# A nanobody against a CobW/HypB/UreG nucleotide-binding domain

How does a binder hold a surface where oily and charged side chains lie side by side? Covering nonpolar groups is generally favorable, but a charge pulled out of water needs a partner in return. Our target, a CobW/HypB/UreG nucleotide-binding domain-containing protein from a marine sediment metagenome, poses this problem at a largely helical site.

The target sequence: MEIKVLESVLRVNEELAKSNKNFFKKKDIFAINIMSSPGAGKTSLVVESLKRIKEEIKSAVIVGDYTGKIDAERIGKLEIPTLQLETASCHLDANMLSQALKNMDLENINLLFIENVGNLICPAEYKLGVNKNIVILSTPEGSDKPFKYPLMFSISDVLIINKIDLIQSVDFNIEKVKSTVLKLNPKIKIFTMSCKTSEGIDNWTNWIKSELKM

The starting nanobody: QVQLQQSGGGLVQAGGSLRLSCAASGRTSSIHWVGWFRQAPGKEREFVGGIYILSGFTTYADSVRGRFTISRDDAKATVYLQMNSLKPEDTAVYYCATEDHSASSDDGFDHLIWGQGTQVTVSS

Here is the predicted structure of the unmutated complex.
């Protein structure tokens, strides 16, 4: 594989990401890209967020890949416009998002959650053209992910530390993780929460509402 | 499926240099990141540094920053670890690894495909 081919892939993706950004701006849609390892709680975060905000803010969801691991049916029970993408890739790219946008009725939608493929590496390299990038790190994953995979944390606007209900049962150091991530990205917003117990979720949803009313 | 074949390594005096190679074969288009790790006798395997294939972005552990450099040759599907100013504490088995996208476990742990390992010995 030649280096020129790799540069062309990134350039094409960035052009499509710009087109998506313009689409969101024209439609007055606030788009949120949610990234994490598998099982860190992306779907639970989307569901718990929508339970708290869907009556106030008209929302839609795009769910990235795979049939048995991501359950778009859970989101669909909230009666929210939802589209599931199937991909063999470890990420969504701007073209996949562009095609999803063409196949959804987004009139009067102001908030779009995009649940990316469960991976802490690949999604960091593909800009989608969204308003905010979110990374979820769960406490069972340990404290070393920002050290090993720093790009994800450096490009994200928000870090969510999830599953804090398990903190007493796992080897996870919240302050070390915060310190490492703030060195990479001094402006990142950090929320701690448990989607299982609801602890901390209101801080996150209030932040979303604040961003939309700006 | 991806396979990683390592080469390089050996015995070197303190202050010397070595270059390790990690050659990928199989579905190399699925490789988005390569990490280097090392394991000294009686110690846990530790992260040394990594490279993102598309962007070329690199990271290094503090213990090797400024002495080790990771690079790639896309035509050969090979990632290199250039180790300069070697110290006796750099003695270890070095491993390259990439993400295993075929692992579908939802347990939240890394699933990596590993190279076979390469011994590096730095004598004082």
């Amino acid at each position: 594989m030649e280096i020129k081919v790799l540069e062309s892939v990134l350039r094409v993706n960035e052009e499509l990401a710009k087109s998506n950004k313009n689409f969101f701006k024209k439609k007055d849609i606030f788009a949120i890209n949610i990234m994490s390892s598998p099982g860190a709680g992306k779907t639970s975060l989307v569901v718990e967020s929508l339970k708290r905000i869907k009556e106030e803010i008209k929302s839609a969801v795009i769910v990235g890949d795979y049939t048995g691991k991501i359950d778009a049916e859970r989101i669909g029970k909230l009666e929210i416009p939802t589209l599931q993408l199937e991909t063999a890739s470890c990420h969504l790219d701007a073209n996949m998002l562009s095609q999803a946008l063409k196949n959804m009725d987004l009139e009067n939608i102001n908030l779009l959650f995009i649940e990316n493929v469960g991976n802490l590496i690949c999604p960091a390299e593909y800009k989608l053209g969204v308003n905010k990038n979110i990374v979820i790190l769960s406490t069972p994953e340990g404290s070393d992910k920002p050290f090993k995979y720093p790009l994800m944390f450096s490009i994200s606007d928000v870090l969510i530390i999830n599953k804090i209900d398990l903190i007493q049962s796992v080897d996870f150091n919240i302050e070390k993780v915060k310190s490492t991530v703030l060195k990479l990205n001094p402006k990142i917003k950090i929320f701690t929460m448990s989607c299982k117990t609801s602890e901390g979720i209101d801080n996150w949803t209030n932040w979303i509402k604040s961003e939309l009313k700006m | 499926q991806v396979q990683l074949q390592q080469s390089g390594g050996g015995l070197v005096q303190a202050g010397g240099s070595l270059r390790l190679s990690c050659a990928a074969s199989g579905r190399t288009s699925s490789i988005h990141w390569v990490g280097w790790f090392r394991q000294a006798p009686g110690k846990e395997r530790e992260f040394v540094g990594g490279i993102y294939i598309l962007s070329g972005f690199t990271t290094y552990a503090d213990s090797v920053r400024g002495r080790f450099t990771i690079s790639r040759d896309d035509a050969k599907a090979t990632v290199y670890l250039q180790m300069n100013s070697l110290k006796p504490e750099d003695t270890a088995v070095y491993y390259c690894a990439t993400e295993d996208h075929s692992a579908s476990s939802d347990d939240g742990f890394d699933h990596l495909i590993w190279g076979q390992g390469t011994q590096v010995t730095v004598s004082s």

Numbering runs sequentially along each chain, without an antibody scheme. Every structure and binding effect here comes from computation, and none has been measured. Each round starts from the best design so far and is compared with it.

## The rim of CDR1 and CDR3

Binder Ile31 in CDR1 has no stable contact, while Phe109 in CDR3 grazes target Pro140. Would I31V+F109R lose grip on the target?

No, its predicted grip tightens, and both changes are kept. Neither Val31 nor Arg109 settles against the target, so the contacts do not explain the gain or show which change supplies it.

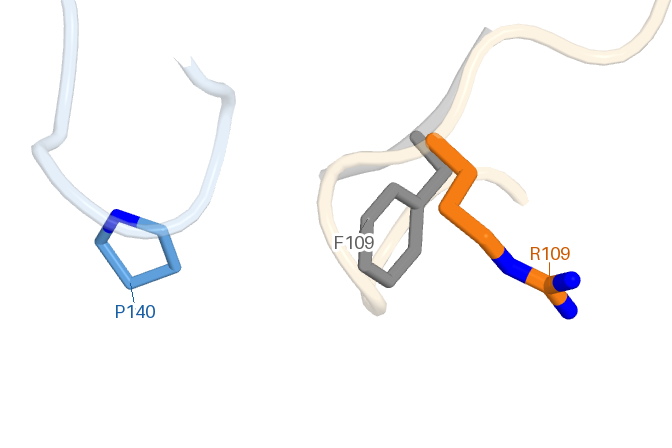
F109R beside target Pro140, with the old side chain in gray, the new one in orange and the target in blue. These views use one predicted model apiece and draw its polar contacts as dashes; some don't hold up in repeat predictions, and the text doesn't count them.

Binder Leu112, also in CDR3, brushes target Tyr149. What is the verdict on L112F?

Beneficial in the prediction, and it joins the best design so far. Phe112 still only brushes that tyrosine, but the backbone of binder Gly108 gains a hydrogen bond to target Lys145. The larger ring may help position the loop.

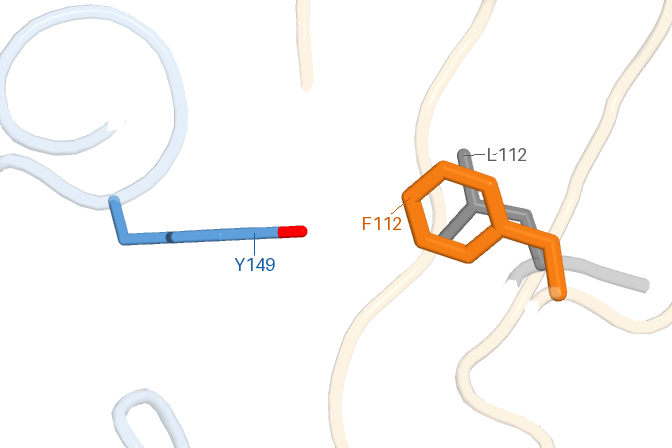
L112F beside target Tyr149.

## Around the target's charged residues

In CDR2, binder Leu54 rests against target Leu6, Leu10, Glu125 and Tyr126. In CDR3, Asp110 forms salt bridges with target Lys145 and Lys148 and hydrogen-bonds to Tyr149, despite the like charge of nearby Asp144. Would L54Y+D110N be a gain or a loss?

A large predicted loss. Tyr54 loses target Leu10, Asp110's replacement merely leans on Lys145, and the binder's Gly108 bond disappears. Removing the charge is a plausible cause, though the changes are not separated here.

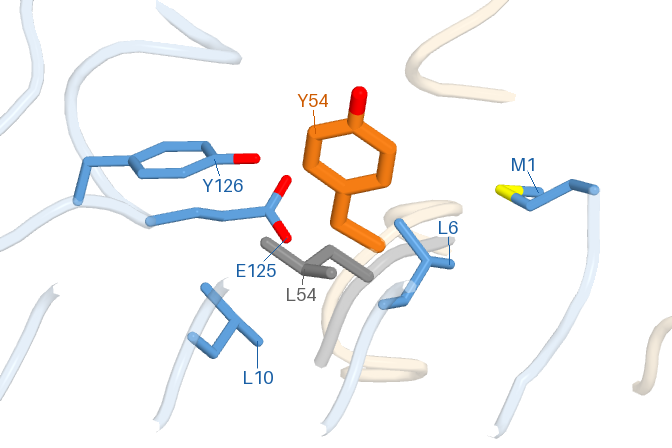
L54Y among target Met1, Leu6, Leu10, Glu125 and Tyr126.

Suppose only binder Asp110 changes, the partner of those lysines and target Tyr149. Would D110S loosen the grip?

Yes, the modelled grip loosens greatly. Ser110 only skims target Lys145 and Tyr149, the Gly108 bond is lost, and other CDR3 hydrogen bonds rearrange. Serine is short and neutral, which suggests that this spot needs a carboxylate able to reach the lysines.

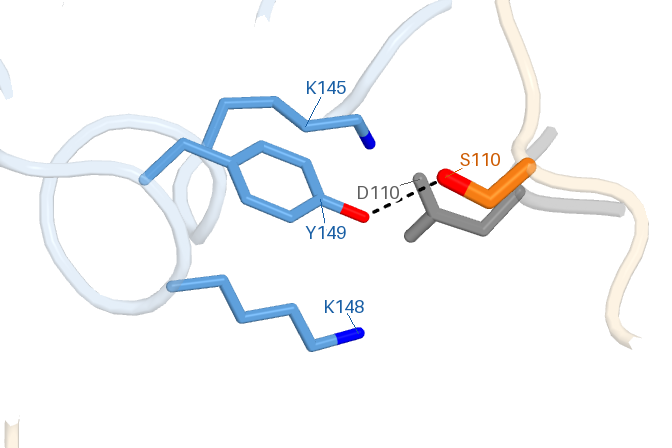
D110S with target Lys145, Lys148 and Tyr149.

## The flanks of CDR2 and CDR3

Binder His101 in CDR3 lightly touches target Tyr66, Cys90 and Asn119. What verdict does H101P receive?

Neutral, by the computation, and it is not kept. Pro101 makes no lasting contact, so the histidine's light touches probably contribute little.

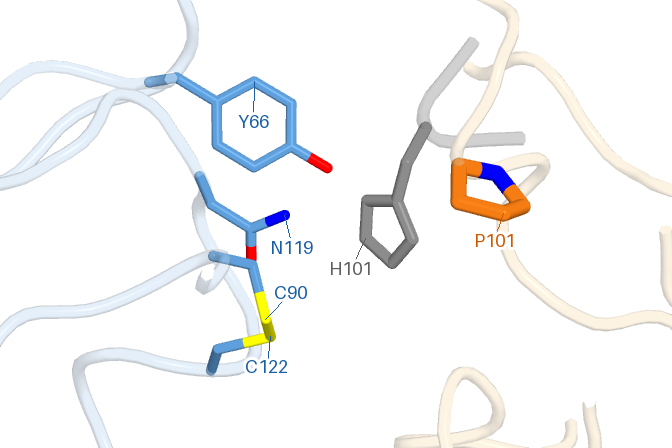
H101P near target Tyr66, Cys90, Asn119 and Cys122.

Binder Thr59 in CDR2 sits against target Pro150, and binder Phe112 grazes Tyr149. Is T59I+F112M a gain or a loss?

A large loss in predicted binding. Both new residues keep those contacts, but binder Gly108 loses its bond, Asp110 no longer nestles against target Tyr149, and binder Glu99 moves its hydrogen bond from target Asn119 to Tyr149. A new bond from binder Trp33 to the target's Lys148 backbone apparently cannot offset the disturbance in CDR3. Either change could be responsible.

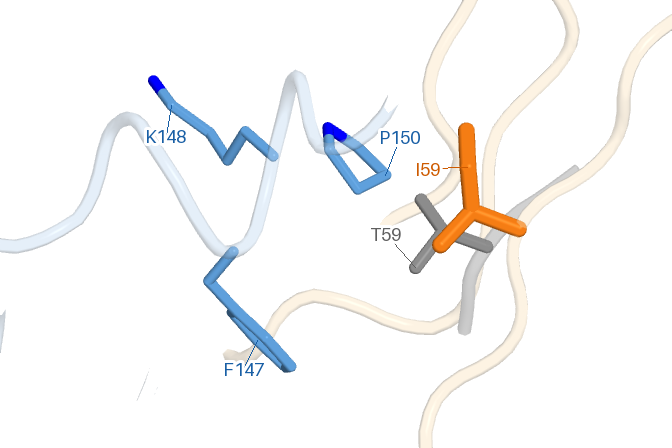
T59I beside target Phe147, Lys148 and Pro150.

Binder Gly56 in CDR2 and His111 in CDR3 have no steady partners on the target. Would G56A+H111S lose grip?

Yes, its grip is expected to loosen. Neither replacement engages the target, so contacts offer no explanation. One possibility is that CDR2 needs a backbone shape that glycine adopts more easily than alanine.

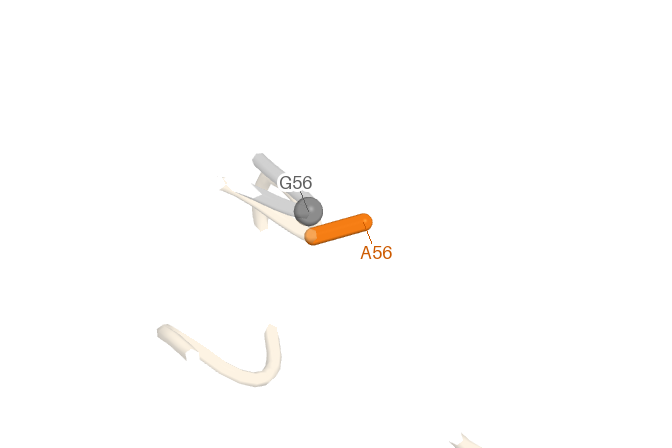
G56A, with no target residue close enough to draw.

## Around target Ile121 and Cys122

Binder His32 in CDR1 lies against target Cys90 and Cys122, while Thr59 meets target Pro150 and Gly108 bonds to target Lys145. What is the verdict on H32I+T59I+G108K?

Strongly detrimental in the prediction. The binder cannot be placed reliably, so there are no new contacts to read. T59I has now appeared in two poor variants, but never alone.

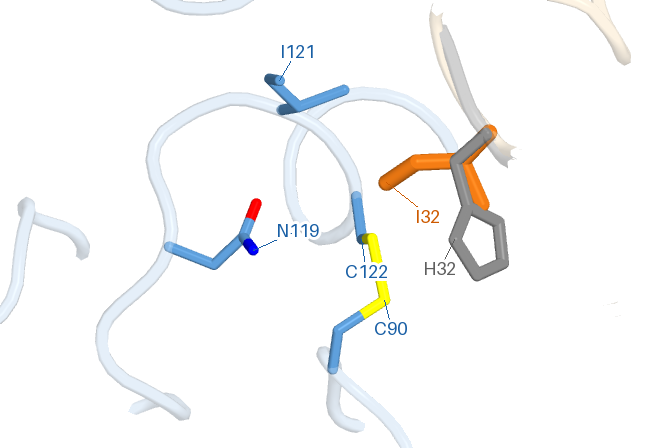
H32I laid onto the earlier design's pose, near target Cys90, Asn119, Ile121 and Cys122.

Binder Trp33 in CDR1 covers target Ile121 and Tyr149. In CDR3, Glu99 touches target Ile121 and hydrogen-bonds to Asn119, while Phe112 brushes Tyr149. Would W33M+E99I+F112V bring a gain or a loss?

A large computed loss, with a shifted pose. Met33 keeps only target Ile121, Ile99 meets Ile121 and Tyr149 without a hydrogen bond, and Val112 loses touch. The binder's framework Phe47 also leaves target Lys148. These nonpolar replacements seem unable to reproduce the original shape and polar pairing.

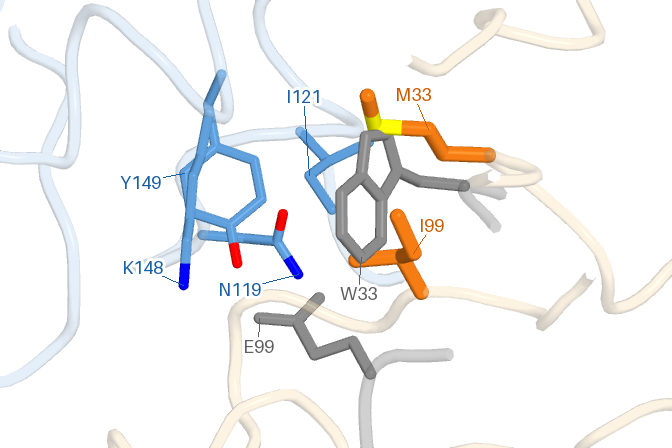
W33M+E99I among target Asn119, Ile121, Lys148 and Tyr149.

Recall that binder His32 covers the target's cysteines, Trp33 its Ile121 and Tyr149, and Thr59 its Pro150. Would H32V+W33A+T59V lose grip?

Yes, the predicted grip is far looser, and no dependable pose emerges. Removing neighboring rings probably leaves too little surface to fit the target, although no single change is isolated.

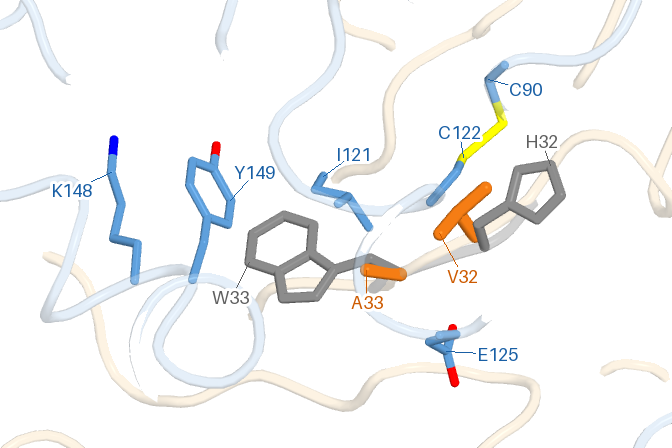
H32V+W33A laid onto the earlier design's pose, with target Cys90, Ile121, Cys122, Glu125, Lys148 and Tyr149.

Binder Trp33 spans target Ile121 and Tyr149. In CDR3, Ser105 grazes target Pro38, and Asp106 grazes both Pro38 and Gly39. How should we judge W33Y+S105V+D106T?

As neutral in the model, so the changes are not kept. Tyr33 retains both partners and hydrogen-bonds to the target's Lys148 backbone. Val105 loses contact, while Thr106 settles against target Pro38 and Gly39. Another aromatic ring seems acceptable at position 33, unless the accompanying changes mask a cost.

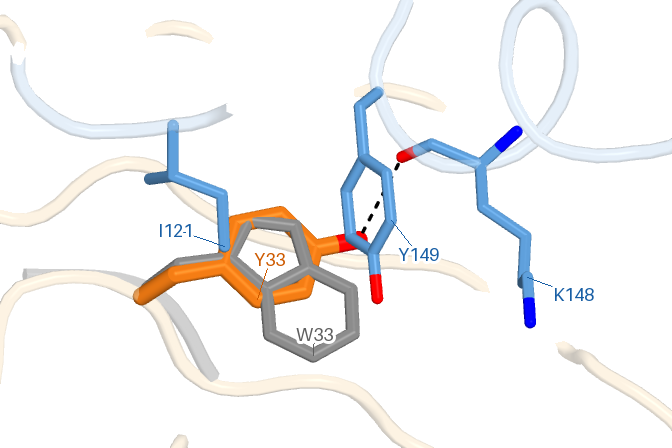
W33Y with target Ile121, Lys148 and Tyr149.

Take binder His32 and Trp33 again, lying over the target's cysteines, Ile121 and Tyr149. Is H32F+W33I a gain or a loss?

A large loss is predicted. Phe32 keeps the cysteines, but Ile33 reaches only target Ile121. Binder Glu99 switches its bond to target Tyr149, Phe47 leaves target Lys148, and the Gly108 bond goes. Together with the methionine and alanine variants, this suggests that position 33 needs a broad ring.

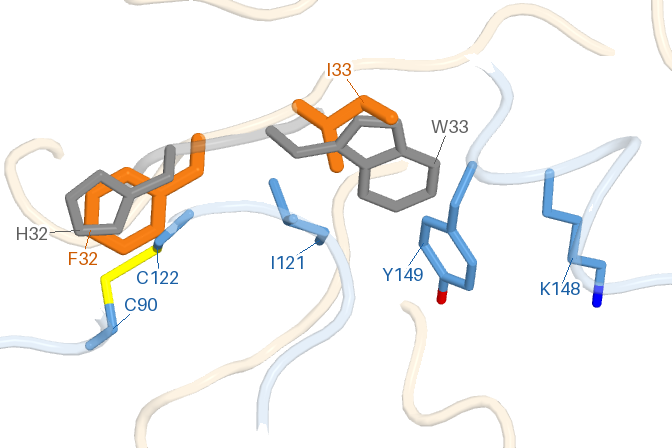
H32F+W33I among target Cys90, Ile121, Cys122, Lys148 and Tyr149.

## CDR2 and target Leu151

Binder Phe57 in CDR2 rests on target Leu151, His111 has no steady partner, and Phe112 skims target Tyr149. Would F57H+H111N+F112L weaken the grip?

Yes, greatly, according to the model. The new residues have much the same contacts, yet binder Gly108 loses its bond. Undoing the helpful L112F probably contributes, and a more polar ring may suit target Leu151 less well.

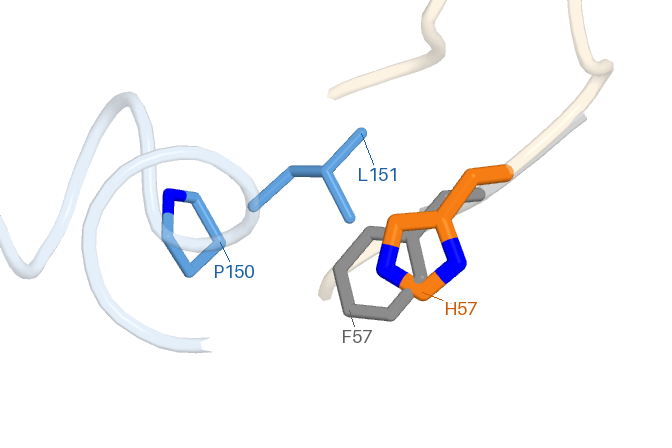
F57H beside target Pro150 and Leu151.

Binder Tyr52 in CDR2 lies against target Ile121, Glu125 and Leu151 and hydrogen-bonds to that leucine's backbone. Binder Phe57 shares the leucine, and Gly108 holds target Lys145. What is the verdict on Y52V+F57M+G108D?

Severely detrimental to predicted binding, with no trustworthy pose to inspect. Valine lacks tyrosine's reach and hydroxyl, which may matter, but either companion change could also do harm.

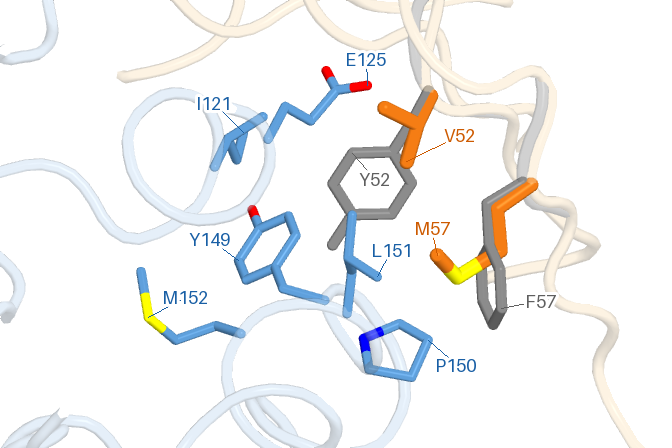
Y52V+F57M laid onto the earlier design's pose, with target Ile121, Glu125, Tyr149, Pro150, Leu151 and Met152.

## The periphery of CDR3

Binder His111 makes no persistent contact with the target. Would H111V alone be a gain or a loss?

Neither one, in the prediction, and it is set aside. Val111 also finds no partner, which may explain the tolerance.

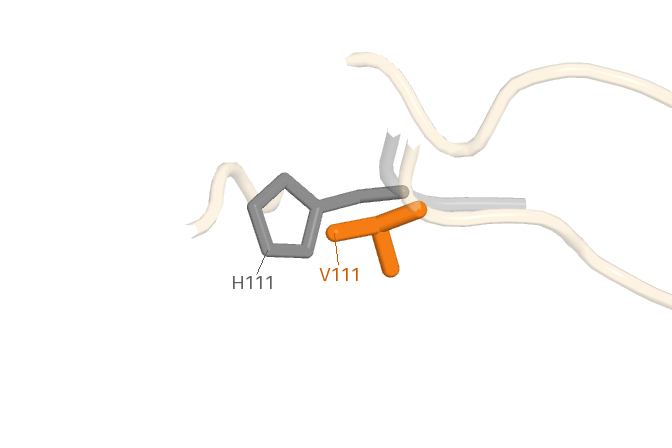
H111V, with no target residue near enough to show.

Binder His101 brushes target Tyr66, Cys90 and Asn119, while its CDR3 neighbors Ser102 and His111 lack stable contacts. Would H101P+S102E+H111V lose grip?

No, its computed grip tightens, and all three changes are kept. None of the new residues steadily touches the target, but binder Trp33 gains a hydrogen bond to the target's Lys148 backbone. Since H101P and H111V are each neutral alone, the gain may come from S102E or from the combination, perhaps through loop shape. The new bond is no guarantee, as it also appears with T59I+F112M.

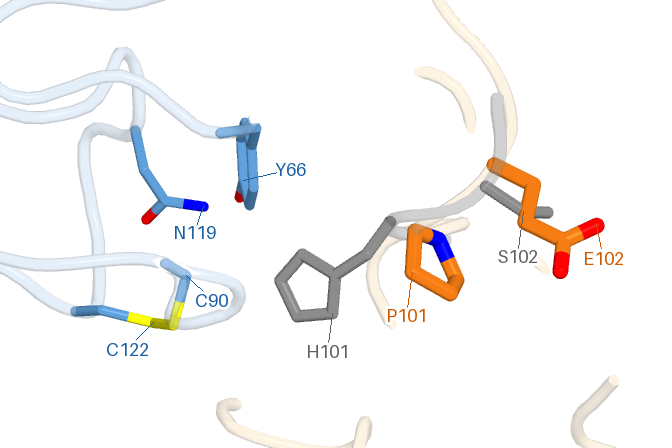
H101P+S102E near target Tyr66, Cys90, Asn119 and Cys122.

## The whole interface

The best design overall carries I31V+H101P+S102E+F109R+H111V+L112F. It is predicted to bind far better than the starting nanobody, with a confidently modelled interface.

Its sequence: QVQLQQSGGGLVQAGGSLRLSCAASGRTSSVHWVGWFRQAPGKEREFVGGIYILSGFTTYADSVRGRFTISRDDAKATVYLQMNSLKPEDTAVYYCATEDPEASSDDGRDVFIWGQGTQVTVSS

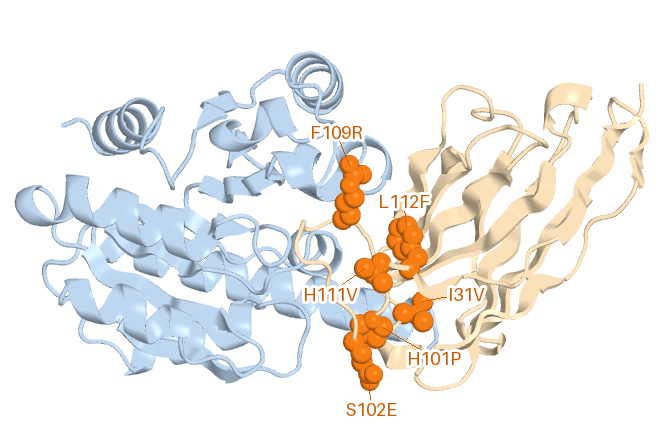
The final complex, with the target in pale blue, the binder in pale orange and side chains that differ from the start as orange spheres.

So what does this target want? The predictions most clearly favor a carboxylate at binder position 110, paired with target Lys148 and Tyr149. They also favor a broad aromatic at 33, spanning target Ile121 and Tyr149, and phenylalanine at 112, which may support the backbone bond from binder Gly108.

The favored design keeps His32 against the target's cysteines, Tyr52 and Leu54 on largely nonpolar surface, and Thr59 on target Pro150. Binder Ser55 and Glu99 supply hydrogen bonds to target Glu125 and Asn119, while framework Phe37 and Phe47 cover target Lys148. None of these is varied alone, so their individual importance is less certain.

The predictions argue against neutralizing position 110 and, more tentatively, against removing the central rings or replacing the loop glycines at 56 and 108. They favor preserving this core and exploring nearby loop positions with little direct contact, where all the retained changes lie.